# Side-chain replacements in a minibinder against a DUF4440 protein

An arginine stands out in the binding site of this DUF4440 domain-containing protein from Actinomycetes, a charged side chain among mostly small, nonpolar and aromatic ones. Facing it is a helical minibinder of 93 residues. All structures and binding effects described here are computed predictions, and none is an experimental result.

Target sequence: MYTVYMSVLNELLAVEKRLAHGSGDDYAEVLHDDALVIVPGAVLDRAQCIAAMNSSPGWDETAFSDTRLIETVHTATVAYTFTGRRDDATYSATLASTYLRRDGDWRLLVHQQTPR

Starting binder sequence: GNLEDVKKLQEIAEKLWEILKEKGYKSEEYKKVKKELKDYVVKLRDSGKYSDEAKERMGIMIYYLESEDRDEYLFVPAILVFIEKVIEELEAQ

Predicted complex (target, then binder):
């Protein structure tokens, strides 16, 4: 059965799934003003992330496994193994997303992808 | 010069980004320009004219450009960031 812990995890994974299937408009709604996106060797700021995601068709199918949640008073980090399929291409990575609680909402502050 | 060569690299990378946005990663035009970009980055890295930090960034660009199972819509913008950092370094000299 659900617990309080499972409620926050499910909420944030739903946000992660929406972002994986969505566009830059979805990212703009969720991203904190100071957000960073980290990939091997680069740090992208909020504007760069939105531009990239506005151009992305998103993923046709996604799979989230090995999920972990770390929650503090003001933050929550969800980490998981991501696999996405787009047409006949597949991408897999270890993802970590740190959200900041702001006026009852979660804002994505740091998103990191480590390709597998 | 070194700066002009990296600005040409930037032009090719910006062209790649526009093709990706317009035609997608499976298009023949994308694949052709991706190879052009990779070949040019290799040429610059091998030239011996750049700092260790700039060459490290070029090495990562080559890594992204050699892979077909990366998220192109994330990693092509990342390449543009790498190139901007090399330009900033050269302009500070």
């Amino acid at each position: 059965m659900y617990t309080v812990y499972m409620s926050v995890l499910n909420e944030l994974l739903a946000v992660e799934k929406r972002l994986a299937h969505g566009s830059g408009d979805d990212y703009a709604e969720v991203l904190h003003d100071d957000a960073l996106v980290i990939v091997p060797g680069a740090v992208l700021d909020r504007a760069q992330c939105i531009a990239a995601m506005n151009s992305s068709p998103g993923w046709d199918e996604t799979a989230f496994s090995d999920t972990r949640l770390i929650e503090t008073v003001h933050t929550a980090t969800v980490a998981y193994t991501f696999t996405g399929r787009r047409d006949d291409a597949t991408y897999s990575a270890t993802l970590a997303s740190t959200y900041l609680r702001r006026d009852g909402d979660w804002r994505l502050l740091v998103h990191q992808q480590t390709p597998r | 010069g070194n700066l002009e060569d990296v600005k040409k690299l930037q032009e090719i990378a910006e062209k790649l980004w526009e093709i990706l946005k317009e035609k997608g990663y499976k298009s023949e035009e994308y694949k052709k320009v991706k190879k052009e970009l990779k070949d040019y980055v290799v040429k610059l890295r091998d030239s011996g004219k750049y700092s260790d930090e700039a060459k490290e960034r070029m090495g990562i660009m080559i890594y992204y450009l050699e892979s077909e199972d990366r998220d192109e819509y994330l990693f092509v913008p990342a390449i543009l960031v790498f190139i901007e950092k090399v330009i900033e370094e050269l302009e500070a000299q």

The arginine, target R86, forms a salt bridge with binder D71 and also meets binder Y25 and Y73. Each variant makes one replacement in the parent sequence, meaning the best design so far, and is compared with it. Only improvements are carried forward.

## I to Y at position 60

With I to Y at position 60, the binder is predicted to bind more avidly. The isoleucine, in helix 3, only grazes target loop residues P40 and G41, whereas tyrosine rests against both. Proline and glycine offer a shallow surface that a broad ring plausibly covers better. Y60 joins the parent sequence.

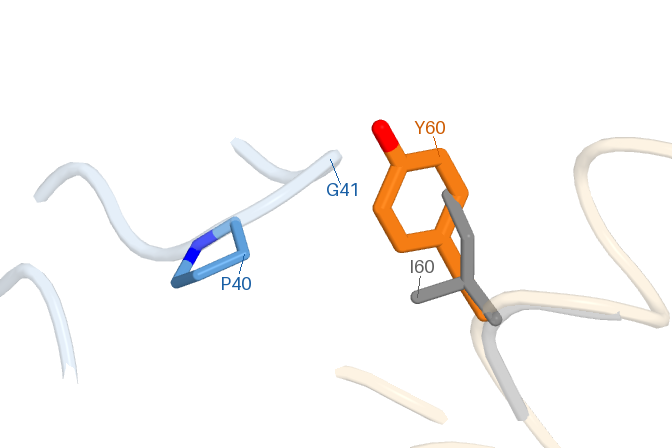
I to Y at position 60, with the old side chain in gray, the new one in orange, and target P40 and G41 in blue. These views use one predicted model apiece and draw its polar contacts as dashes; only those that persist from model to model count as bonds in the text.

## Y to L at position 73

The variant with Y to L at position 73 is expected to bind far less strongly. In helix 4, tyrosine lies against target S55, S56, P57 and R86. The leucine variant cannot be placed reliably, so its contacts are unknown, and the loss of the flat ring is only a possible explanation.

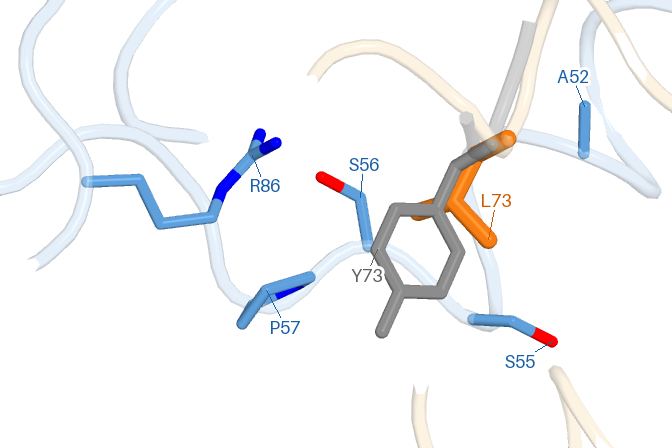
Y to L at position 73, with target S55, S56, P57 and R86.

## R to L at position 70

Changing R to L at position 70 makes the modeled hold on the target much tighter. Arginine in this binder loop contacts target P115, while leucine engages Y91 as well. A hydrophobic side chain probably suits those rings better than a charged one. Elsewhere, binder E72 gains a salt bridge with target R86 and binder V81 meets target L44, which may contribute. L70 is carried forward.

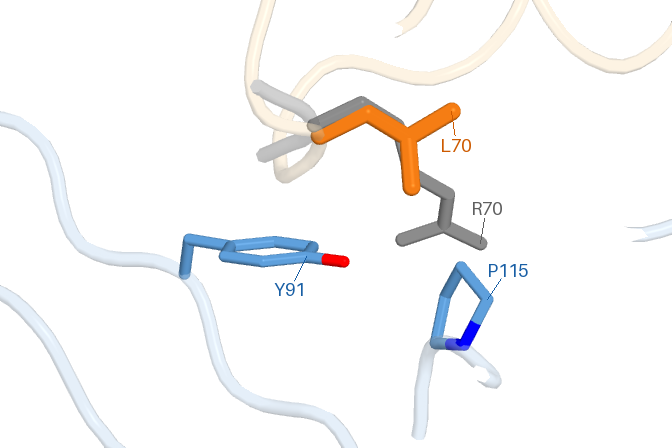
R to L at position 70, with target Y91 and P115.

## F to Y at position 75

Carrying F to Y at position 75, the binder is predicted to attach about as firmly. Either ring, projecting from helix 4, sits against target V39, Y91 and P115. The added hydroxyl forms a hydrogen bond to Y91, but this may only repay the cost of leaving water. The parent sequence keeps F75.

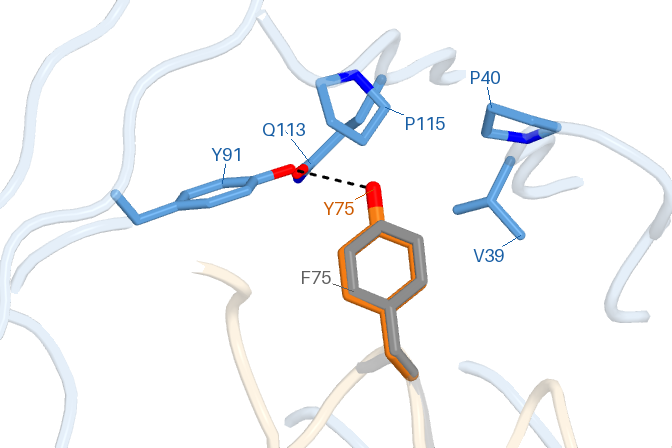
F to Y at position 75, with target V39, Y91 and P115.

## Y to M at position 73

The modeled complex suggests that Y to M at position 73 greatly loosens binding. Methionine retains target S55 and S56 but misses P57 and R86. Binder W17 also loses target S55, and binder V81 loses target L44. A flexible chain seems a poor substitute for a rigid ring here, and Y73 stays.

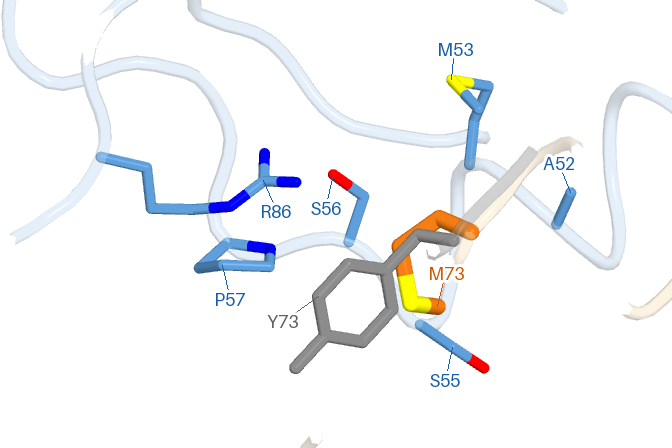
Y to M at position 73, with target S55, S56, P57 and R86.

## D to P at position 69

In the variant with D to P at position 69, predicted binding is weaker than in the parent sequence. The loop aspartate brushes target T90 and Y91. Proline settles against T90, but binder Y25 loses contact with target A89. Proline restricts the backbone and may distort the loop, so closer local contact need not help. D69 is retained.

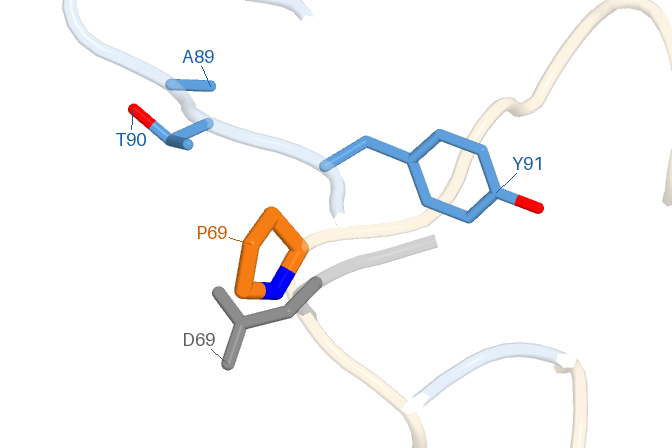
D to P at position 69, with target A89, T90 and Y91.

## Y to D at position 60

With Y to D at position 60, the binder is expected to bind far less avidly. Aspartate gives up the ring's contact with target P40 and G41 and finds no lasting partner, although binder V81 gains target A42. A short, charged side chain presumably favors water over this uncharged loop.

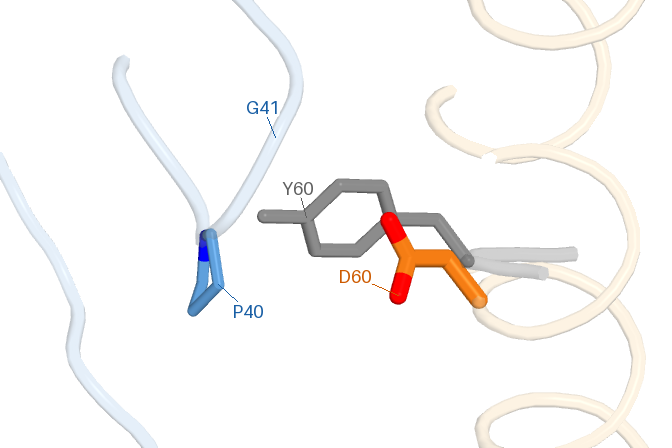
Y to D at position 60, with target P40 and G41.

## Y to Q at position 60

The variant with Y to Q at position 60 is predicted to bind less strongly. Glutamine loses target P40 and only skims G41, while binder V81 trades target L44 for A42. The penalty is smaller than for aspartate, perhaps because glutamine is longer and neutral, but neither covers the loop as tyrosine does. Y60 stays.

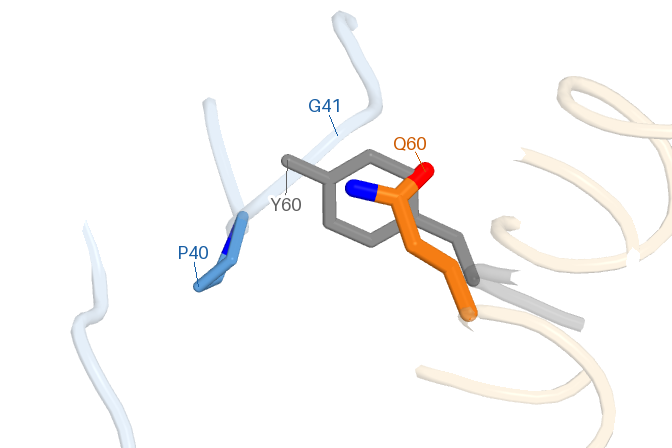
Y to Q at position 60, with target P40 and G41.

## L to V at position 70

Changing L to V at position 70 loosens the computed hold. Valine, shorter by a carbon, loses target P115 and scarcely reaches Y91. Hydrophobic character alone appears insufficient without the length to span both rings. The parent sequence keeps L70.

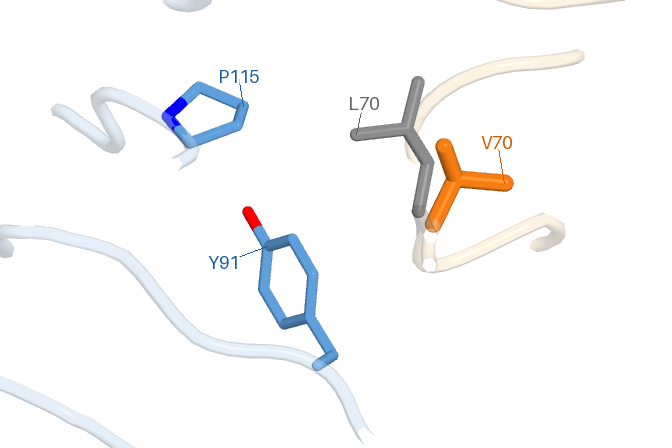
L to V at position 70, with target Y91 and P115.

## F to L at position 82

Carrying F to L at position 82, the binder is expected to attach more firmly. Phenylalanine in helix 4 contacts target G41 and A42, whereas leucine contacts only A42. The smaller side chain may fit more comfortably, but the contacts do not explain the gain. L82 enters the parent sequence.

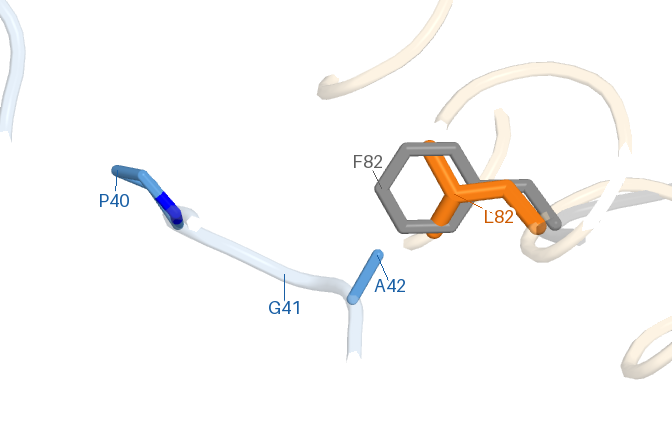
F to L at position 82, with target P40, G41 and A42.

## Y to W at position 25

The modeled complex suggests that Y to W at position 25 leaves binding about the same. In the parent sequence, this loop tyrosine leans on target R86 and A89 and forms hydrogen bonds to D87 and the R86 backbone. Tryptophan keeps only the A89 contact, so those bonds seem to add little. Y25 remains.

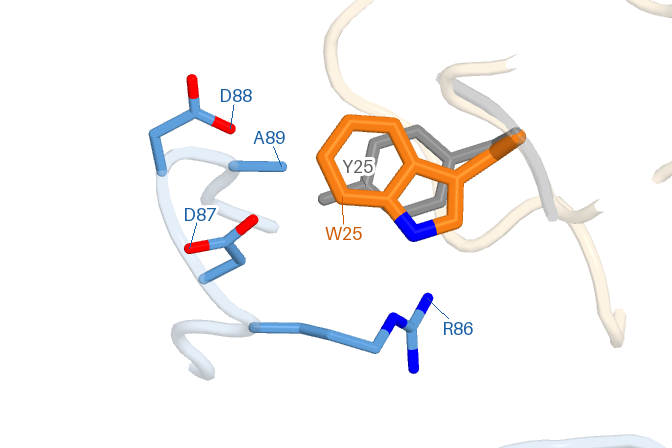
Y to W at position 25, with target R86, D87 and A89.

## Y to D at position 25

In the variant with Y to D at position 25, predicted binding is about as strong as in the parent sequence. Aspartate loses the tyrosine's contacts with target R86, D87 and A89 and makes no stable ones of its own. The contacts alone do not account for this tolerance. The replacement is not kept.

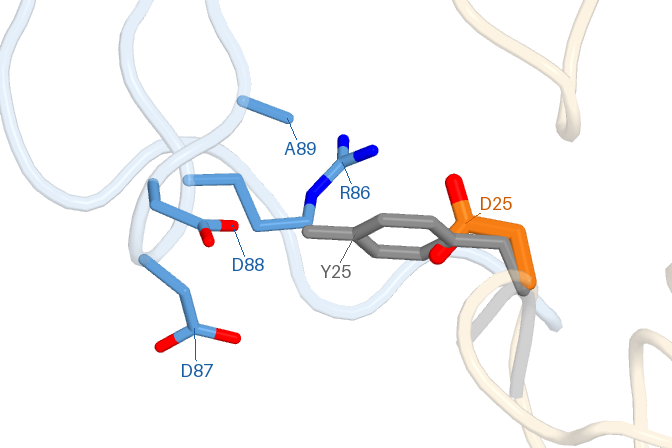
Y to D at position 25, with target R86, D87 and A89.

## L to N at position 74

With L to N at position 74, the binder is predicted to bind less avidly. Leucine in helix 4 nestles against target strand residues V39 and Q113, while asparagine makes only glancing contact with L44, A52 and Q113. Binder F75 also loses target P115, and binder L82 loses target A42. A polar amide probably fits this largely nonpolar patch poorly and unsettles the helix's other contacts. L74 stays.

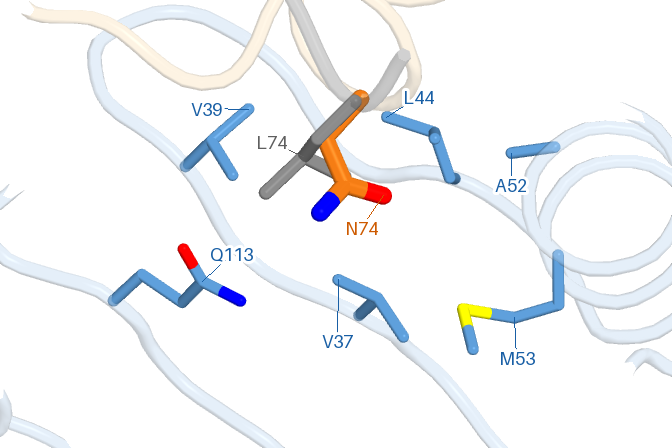
L to N at position 74, with target V39, L44, A52 and Q113.

## V to I at position 86

The variant with V to I at binder position 86 is expected to bind about as strongly. Neither side chain at this helix 4 position stays in contact with the target, so the extra carbon presumably has nothing to engage. Valine is retained.

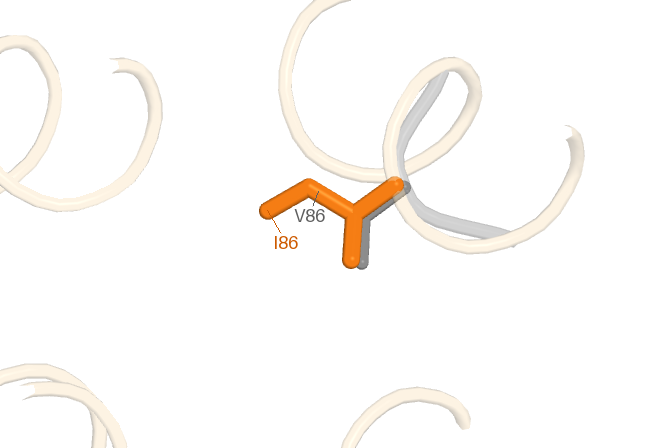
V to I at binder position 86, with no target residue near enough to be drawn.

## Y to M at position 25

Changing Y to M at position 25 makes the modeled hold neither appreciably tighter nor looser. Like aspartate, methionine lets go of target R86, D87 and A89. Since aromatic, acidic and aliphatic residues fare alike, this position probably contributes little overall. Y25 stays in the parent sequence.

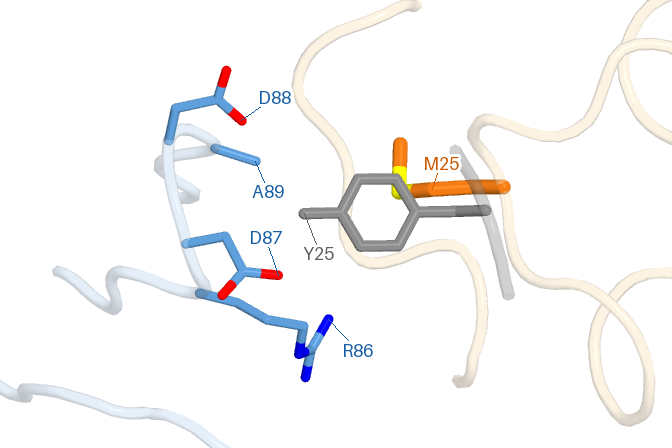
Y to M at position 25, with target R86, D87 and A89.

## Y to H at position 73

Carrying Y to H at position 73, the binder is predicted to attach with about equal firmness. Histidine loses target R86 but still lies along S55, S56 and P57, adding hydrogen bonds to the side chain and backbone of S55. Binder W17 also gains target A51. Set beside leucine and methionine, this suggests that a flat ring reaching P57 is what matters, though the new contacts may offset a loss. Y73 is kept.

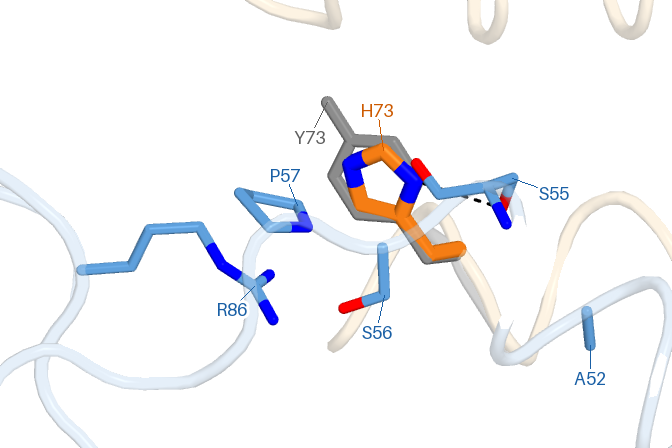
Y to H at position 73, with target S55, S56, P57 and R86.

## F to N at position 75

The modeled complex suggests that F to N at position 75 loosens binding sharply. Asparagine sustains none of the ring's contacts with target V39, Y91 and P115. Binder L74 also loses target Q113, and binder Y25 loses target A89. Given that tyrosine is tolerated, this patch appears to need a large, mostly nonpolar surface. F75 remains.

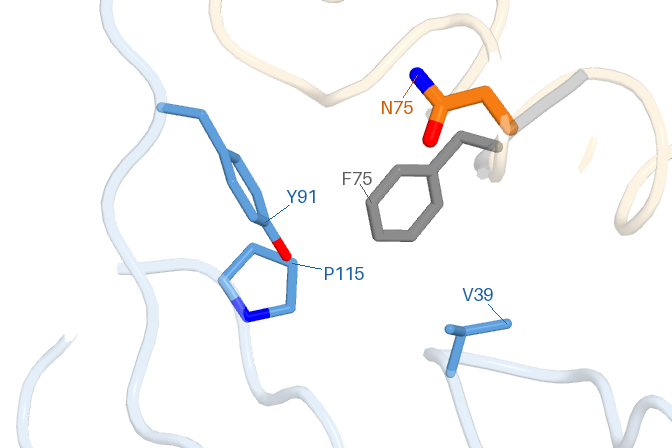
F to N at position 75, with target V39, Y91 and P115.

## E to K at position 84

In the variant with E to K at position 84, computed binding is about as strong as in the parent sequence. Glutamate in helix 4 just brushes target Q48, and lysine has no consistent partner. The position is probably too peripheral for charge reversal to matter, and lysine is not adopted.

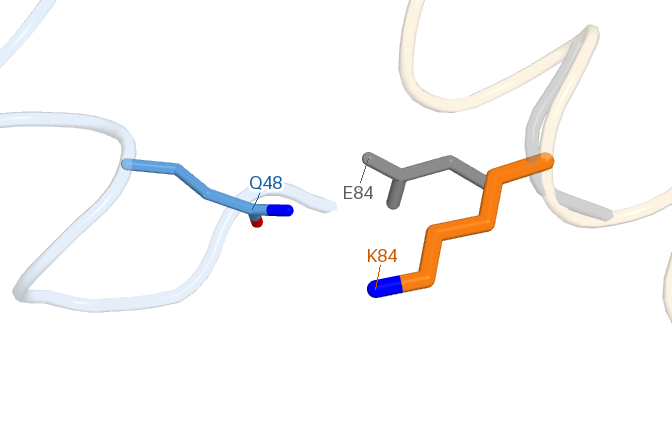
E to K at position 84, with target Q48.

## E to I at position 84

With E to I at position 84, the binder is expected to bind much as before. Isoleucine drops the faint contact with target Q48 and gains no other. A hydrophobic side chain seems to offer nothing where it has no target surface to cover. E84 stays.

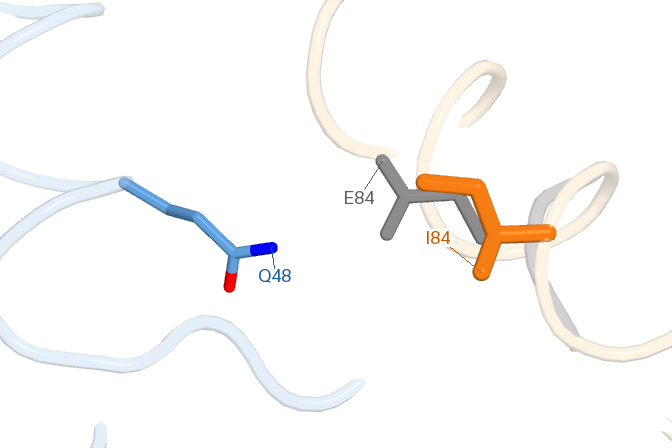
E to I at position 84, with target Q48.

## The resulting design

The best design combines I to Y at position 60, R to L at position 70 and F to L at position 82. It is predicted to bind far better than the start, and its interface is modeled with confidence.

Final binder sequence: GNLEDVKKLQEIAEKLWEILKEKGYKSEEYKKVKKELKDYVVKLRDSGKYSDEAKERMGYMIYYLESEDLDEYLFVPAILVLIEKVIEELEAQ

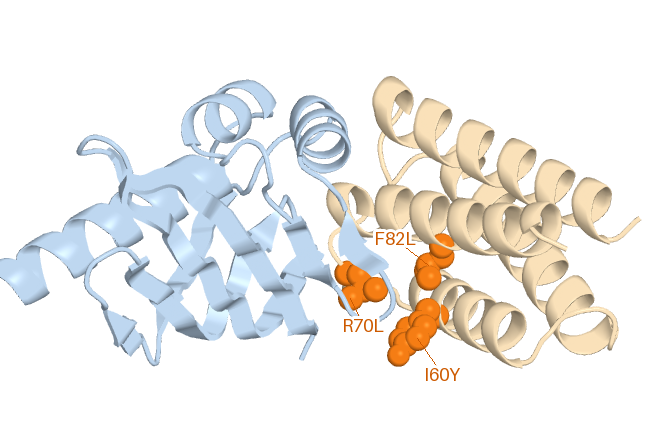
The final complex, with the target in pale blue, the binder in pale orange and the side chains that differ from the start as orange spheres.

## What this target wants

The predictions favor nonpolar coverage of the target's strands. Binder position 75 calls for phenylalanine or tyrosine against target V39, Y91 and P115, supported by leucines at 70 and 74. At binder position 82, beside target A42, leucine is preferred to phenylalanine.

Along the target's loops, the predictions favor flat rings: tyrosine at binder position 60 over target P40 and G41, and tyrosine or histidine at binder position 73 along target S55 to P57. Binder Y64 and D71 maintain polar contacts with target P40 and R86 respectively, but no variant tests their worth. Binder positions 25, 84 and 86 tolerate every replacement tried.

The binder residues to avoid, according to the models, are aspartate or glutamine at 60, proline at 69, arginine or valine at 70, leucine or methionine at 73, and asparagine at 74 or 75.